# An antibody Fv on the helix end and neighboring loops of a bacterial four-helix bundle protein

The antibody covers one long helical face of the target, the turn where that helix runs out, and part of the chain's beginning. The face is mostly greasy, with an exposed tyrosine, while the loop after it carries positive charge. The target is a four helix bundle protein from bacteria. Every structure and every binding outcome here came from a computer model's prediction; nothing was tested at the bench.

Target sequence: MGKQYTDLDVWKNSRSLANKIYEITKGFPKEEIFGLTSQMRRAGVSIPSNIAEGCGRQYSKDAIQFFFVARGSLYELETQLYIASDQGYISIDEITKCLEEVTKCKQLINGFIIYYKSLKARTTNND

Starting antibody, heavy-chain and light-chain variable domains: VH: QVQLVQSGAEVRKPGASVKVSCKASGDSFSNAAYSWVRQAPGQGLEWMGGIIPLLGIINYAQAFQGRVTITANESTSTAYMELSSLRSEDTAIYYCARSKSFDYILAYWGAGTLVTVSS VL: DIQMTQSPSTLSASIGDRVTITCRASEGISNDLAWYQQKPGKAPKLLIYKASTLQSGAPSRFSGSGSGTDFTLTISSLQPDDFATYYCQQGYSETLTFGGGTKLEIK

In this first template, heavy-chain Ile52, Leu54, Leu55 and Ile57 (CDR-H2) and Phe102 (CDR-H3) lay along the target helix from Leu108 to Tyr115. Light-chain Asp32, Tyr92 and Glu94 faced the target's Lys120, Ala121 and Met1. Each design below combined several substitutions, so its outcome belongs to the set.

## Heavy-chain loops along the helix, light-chain loops at its end

The first design carried heavy-chain p.Gly56Asp, p.Phe102Pro and p.Asp103Glu. It was predicted to diminish binding, and the template stayed. Phe102 had packed on target Gly111, Ile114 and Tyr115, with its backbone hydrogen-bonded to Ser118; Gly56 and Asp103 made only slight contact. None of the replacements was placed with confidence. Proline offers less surface than phenylalanine, which may have weakened the packing.

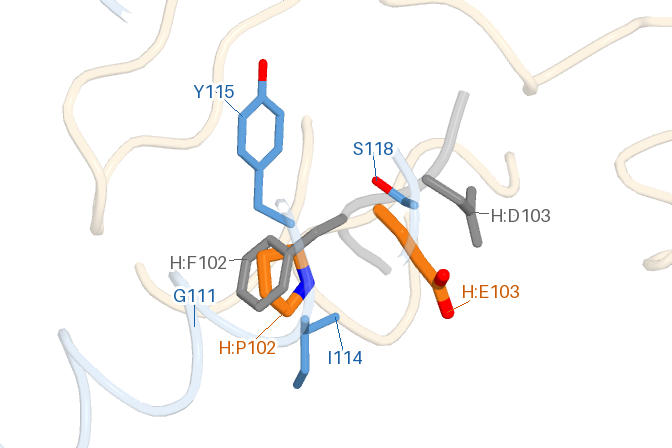
Close-up of heavy-chain p.Phe102Pro and p.Asp103Glu near target Gly111, Ile114, Tyr115 and Ser118, with the old side chain in gray, the new one in orange and the target's residues in blue. Dashes in these pictures mark polar contacts in a single prediction; the discussion ignores those that don't recur across predictions.

Next came heavy-chain p.Ile57Met with light-chain p.Asp32Glu and p.Glu94Asp, a design also predicted to diminish binding and not kept. Ile57 had packed on target Met1 and Tyr115, Asp32 had formed a salt bridge with Lys120, and the Glu94 side chain had hydrogen-bonded to the backbone of Met1. The new contacts were uncertain. Aspartate is shorter than glutamate, so residue 94 possibly lost reach.

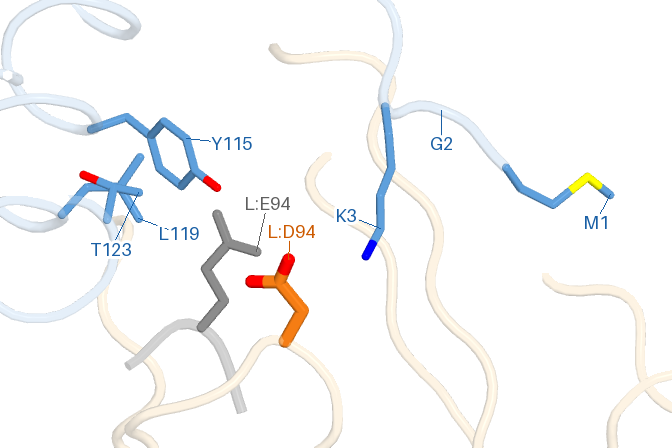
Close-up of light-chain p.Glu94Asp near target Met1, Gly2, Lys3, Tyr115, Leu119 and Thr123.

Heavy-chain p.Leu54Phe and p.Tyr104Phe were then joined by light-chain p.Ser93Thr. This set was predicted to boost binding and became the template. Leu54 had packed on target Leu108 alone; Phe54 covered Gln107 as well. Phe104 packed on Tyr115, which Tyr104 had only grazed, and Thr93 lightly met Leu119, Ala121 and Thr123. The larger nonpolar surface at position 54 probably helped.

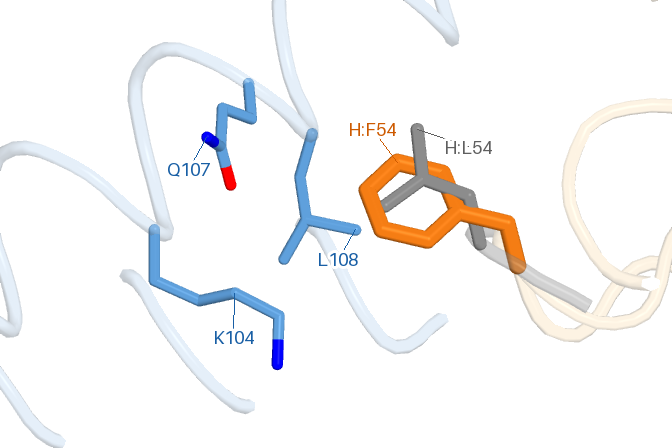
Close-up of heavy-chain p.Leu54Phe near target Lys104, Gln107 and Leu108.

## CDR-L3 over the loop after the helix

With heavy-chain p.Ile58Val and light-chain p.Tyr92Arg, the design was predicted to diminish binding, so the template held. Tyr92 had packed on target Lys120 and Ala121 while its backbone hydrogen-bonded to theirs; Ile58 only skimmed Lys3. Neither new residue was confidently placed. Arginine has no aromatic ring, and losing that surface over Lys120 may have hurt.

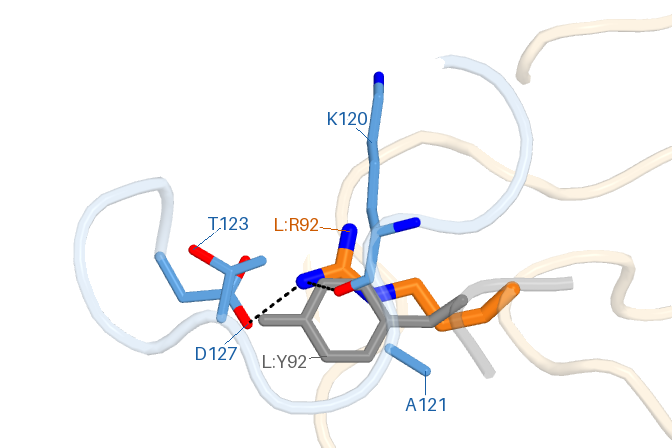
Close-up of light-chain p.Tyr92Arg near target Lys120, Ala121, Thr123 and Asp127.

Heavy-chain p.Ser101Pro and light-chain p.Thr95Ala followed, and together they were predicted to diminish binding strongly. The template was unchanged. Ser101 had made slight contact with target Ile114, and Thr95 with Thr123. Contacts this small do not explain so large a drop, and the model gave no dependable position for either replacement.

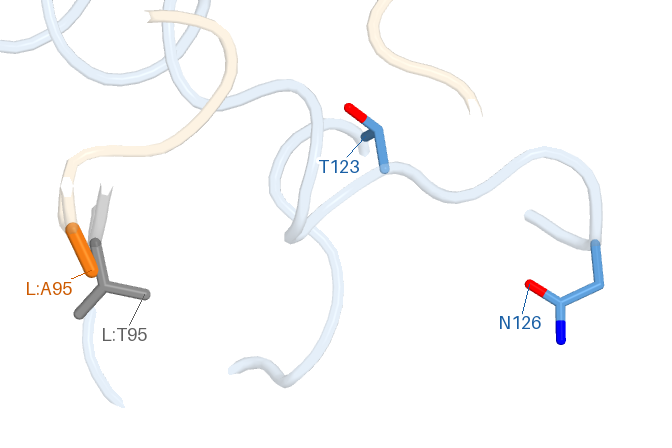
Close-up of light-chain p.Thr95Ala near target Thr123 and Asn126.

## The middle of CDR-H2

Three heavy-chain substitutions, p.Ile57Tyr, p.Ile58Glu and p.Phe104Ile, made up the following design. Binding was predicted to diminish strongly, and the set was dropped. In the template, Ile57 packed on target Phe112 and Tyr115, Phe104 packed on Tyr115, and Ile58 brushed Lys3. The replacements' contacts could not be trusted. Isoleucine lacks the flat ring of Phe104, a plausible loss beside Tyr115.

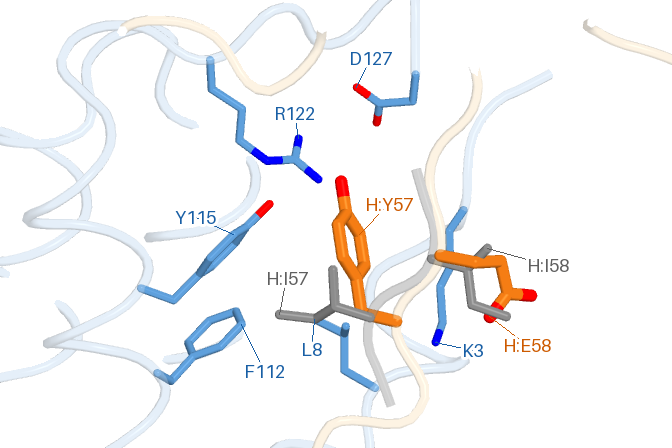
Close-up of heavy-chain p.Ile57Tyr and p.Ile58Glu, laid onto the earlier design's pose, near target Lys3, Leu8, Phe112, Tyr115, Arg122 and Asp127.

Another design paired heavy-chain p.Ile57Val and p.Ile58Asn with light-chain p.Ser30Tyr. It, too, was predicted to diminish binding strongly, leaving the template in place. Ile57 was again the main contact affected, as Ile58 and Ser30 merely touched target Lys3 and Lys120. No new side chain had a reliable position. Valine is smaller than isoleucine and may have filled less space against Phe112 and Tyr115.

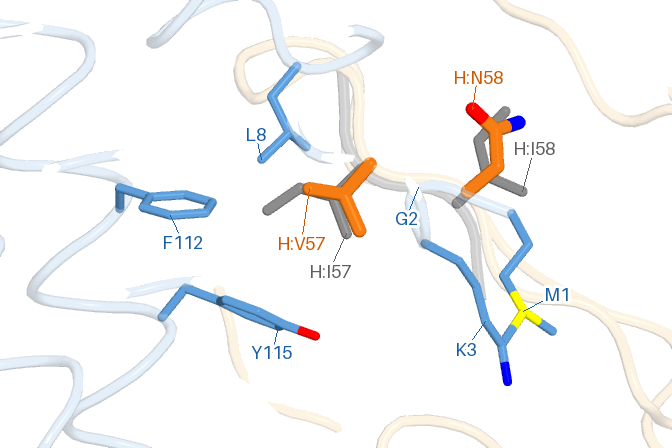
Close-up of heavy-chain p.Ile57Val and p.Ile58Asn near target Met1, Gly2, Lys3, Leu8, Phe112 and Tyr115.

Heavy-chain p.Phe54Leu, which restored the starting residue, was tried with heavy-chain p.Asp103Asn and light-chain p.Thr93Gly. The combination was predicted to diminish binding and went no further. Phe54 had packed on target Gln107 and Leu108, whereas Asp103 and Thr93 made light contacts. Although the new positions were uncertain, leucine's smaller surface is a likely contributor.

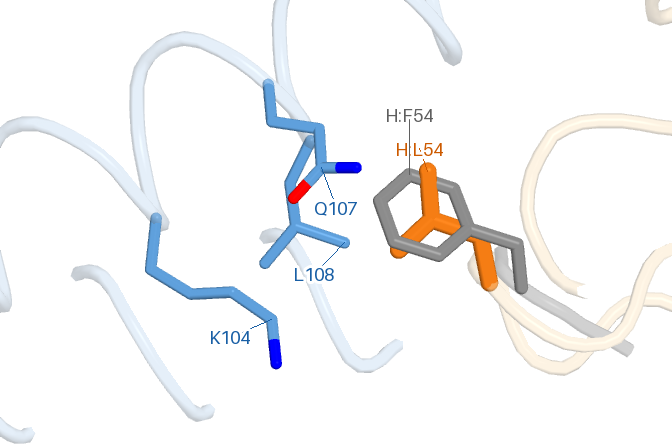
Close-up of heavy-chain p.Phe54Leu near target Lys104, Gln107 and Leu108.

## CDR-L3 where the helix ends

Heavy-chain p.Ala33Gly, light-chain p.Gly91Arg and light-chain p.Thr95Ile were predicted to boost binding as a set, which became the template. Gly91 had only grazed target Ser118 and Leu119; the Arg91 side chain hydrogen-bonded to Ser118, including its backbone. Position 33 touched nothing steadily before or after, and Ile95 still just brushed Thr123. Light-chain Glu94 lost its salt bridge with Arg122. Arginine's long, polar side chain probably made the Ser118 contact possible.

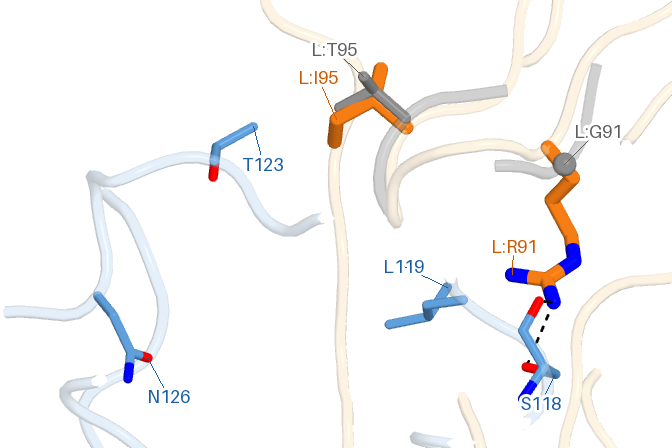
Close-up of light-chain p.Gly91Arg and p.Thr95Ile near target Ser118, Leu119, Thr123 and Asn126.

Two light-chain methionines came next, p.Tyr92Met and p.Glu94Met. The pair was predicted to diminish binding and was not retained. Met92 still packed on target Lys120 and Ala121, but its backbone kept only the hydrogen bond with Ala121. Met94 moved onto Tyr115, Ser118 and Leu119, giving up Glu94's hydrogen bonds to Thr123. Methionine's nonpolar side chain could not replace those bonds, a probable cost.

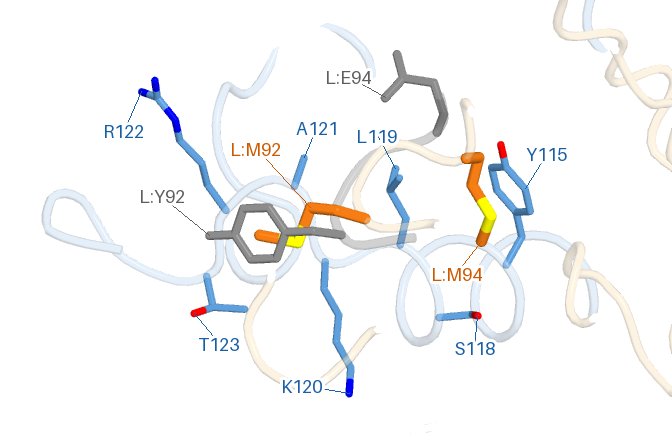
Close-up of light-chain p.Glu94Met and p.Tyr92Met near target Tyr115, Ser118, Leu119, Lys120, Ala121, Arg122 and Thr123.

The design with heavy-chain p.Phe54Trp, light-chain p.Arg91Lys and light-chain p.Ile95Pro was predicted to diminish binding, so the template remained. Trp54 packed on target Leu108 but no longer on Gln107. Lys91 barely met Ser118 and Leu119, and Pro95 lost Thr123. Lysine has fewer hydrogen-bonding groups than arginine, which may explain the missing bonds to Ser118.

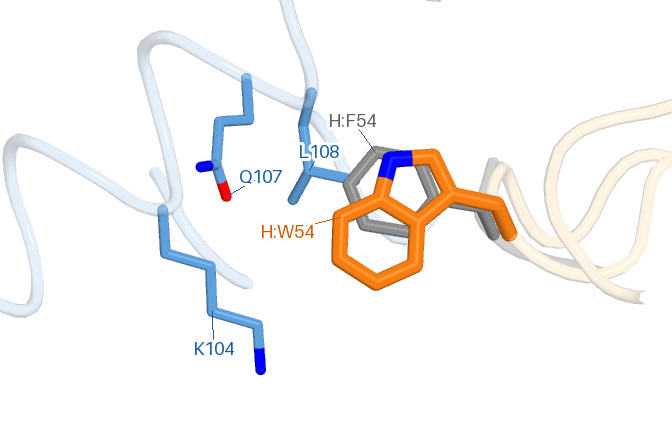
Close-up of heavy-chain p.Phe54Trp near target Lys104, Gln107 and Leu108.

## CDR-H3 on the helix, CDR-L1 beside Lys120

Heavy-chain p.Gly56Tyr and p.Phe102Ile were combined with light-chain p.Tyr92Glu. Binding was predicted to diminish strongly, and the template stood. Gly56 had lightly touched target Asp7, Leu8 and Asp9, Phe102 had packed on Gly111, Ile114 and Tyr115, and Tyr92 had covered Lys120 and Ala121. The replacements were not confidently placed. Glutamate's charge could in principle suit Lys120, but losing the tyrosine ring may have mattered more.

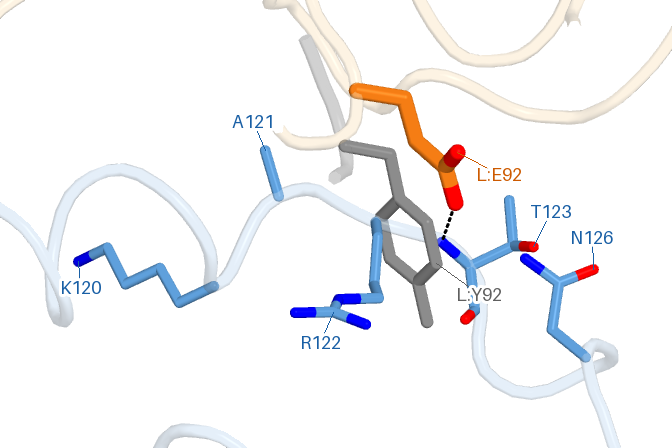
Close-up of light-chain p.Tyr92Glu near target Lys120, Ala121, Arg122, Thr123 and Asn126.

Heavy-chain p.Phe102Leu and light-chain p.Asp32Val were predicted to boost binding, and both entered the template. Leu102 kept its packing on target Gly111 and Ile114 but left Tyr115. Val32 packed on Lys120 in place of Asp32's salt bridge, perhaps against the lysine's nonpolar stretch. The contacts alone do not account for the gain, since some were lost.

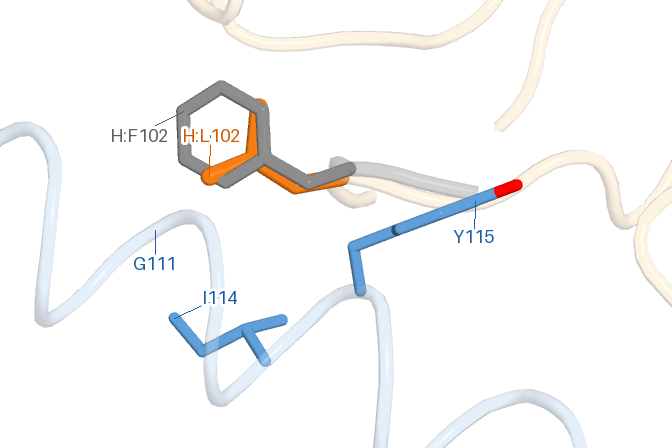
Close-up of heavy-chain p.Phe102Leu near target Gly111, Ile114 and Tyr115.

Heavy-chain p.Asp103Met, light-chain p.Arg91Asn and light-chain p.Ile95Asn formed a design predicted to diminish binding strongly; the template was kept. Asp103 had packed on target Ser118, the Arg91 side chain had hydrogen-bonded to the Ser118 backbone, and Ile95 had packed on Thr123. The new contacts were unclear. Asparagine is much shorter than arginine and may not have reached Ser118.

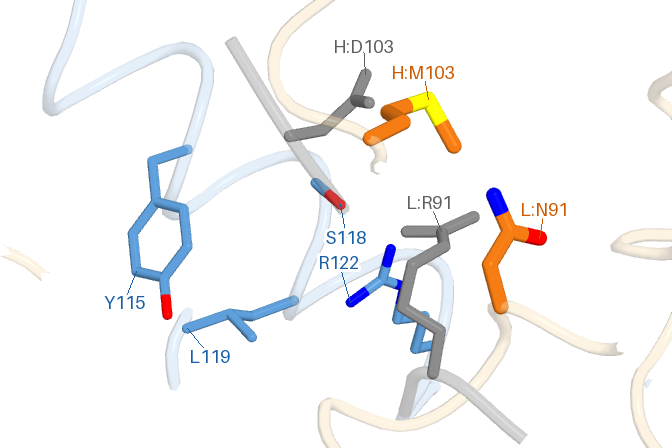
Close-up of heavy-chain p.Asp103Met and light-chain p.Arg91Asn near target Tyr115, Ser118, Leu119 and Arg122.

The best design overall was therefore the one that brought in heavy-chain Leu102 and light-chain Val32. It was predicted to bind far better than the starting antibody, with moderate confidence in its interface.

Final sequence, heavy-chain and light-chain variable domains: VH: QVQLVQSGAEVRKPGASVKVSCKASGDSFSNAGYSWVRQAPGQGLEWMGGIIPFLGIINYAQAFQGRVTITANESTSTAYMELSSLRSEDTAIYYCARSKSLDFILAYWGAGTLVTVSS VL: DIQMTQSPSTLSASIGDRVTITCRASEGISNVLAWYQQKPGKAPKLLIYKASTLQSGAPSRFSGSGSGTDFTLTISSLQPDDFATYYCQQRYTEILTFGGGTKLEIK

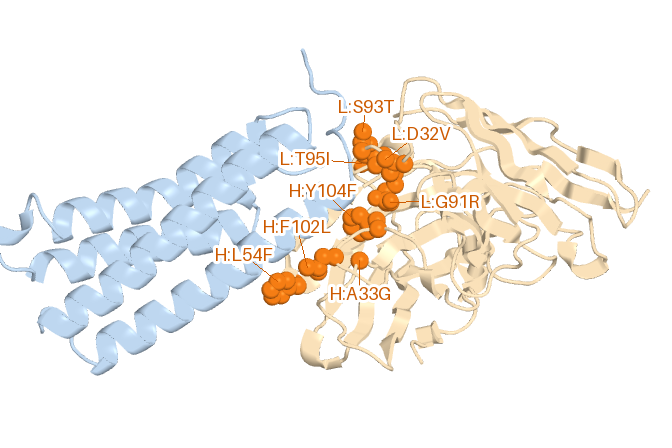
The whole final complex, with the target in pale blue, the binder in pale orange and the side chains that differ from the start as orange spheres.

## What this target wants from a binder

The predictions favored a nonpolar heavy-chain surface along the target helix. Phenylalanine at position 54 did better than leucine or tryptophan in the sets tried, and isoleucine at 57 outlasted methionine, tyrosine and valine. Position 104 seemed to want phenylalanine beside Tyr115. At 102, leucine was favored, while proline and isoleucine appeared only in weaker sets. Asp103 was best left alone, as was the small Gly56.

On the light chain, the predictions favored Tyr92 over Lys120 and Ala121, Glu94 near Thr123, and arginine at 91 to reach Ser118. Threonine at 93 and isoleucine at 95 belonged to favored sets. At 32, valine was favored over aspartate, so a salt bridge with Lys120 did not appear essential.

What to avoid, on this evidence, is shortening Arg91, removing the Tyr92 ring, or trading away Ile57. These lessons remain tentative: no substitution was tested alone, and many of the weaker designs had no confidently predicted contacts.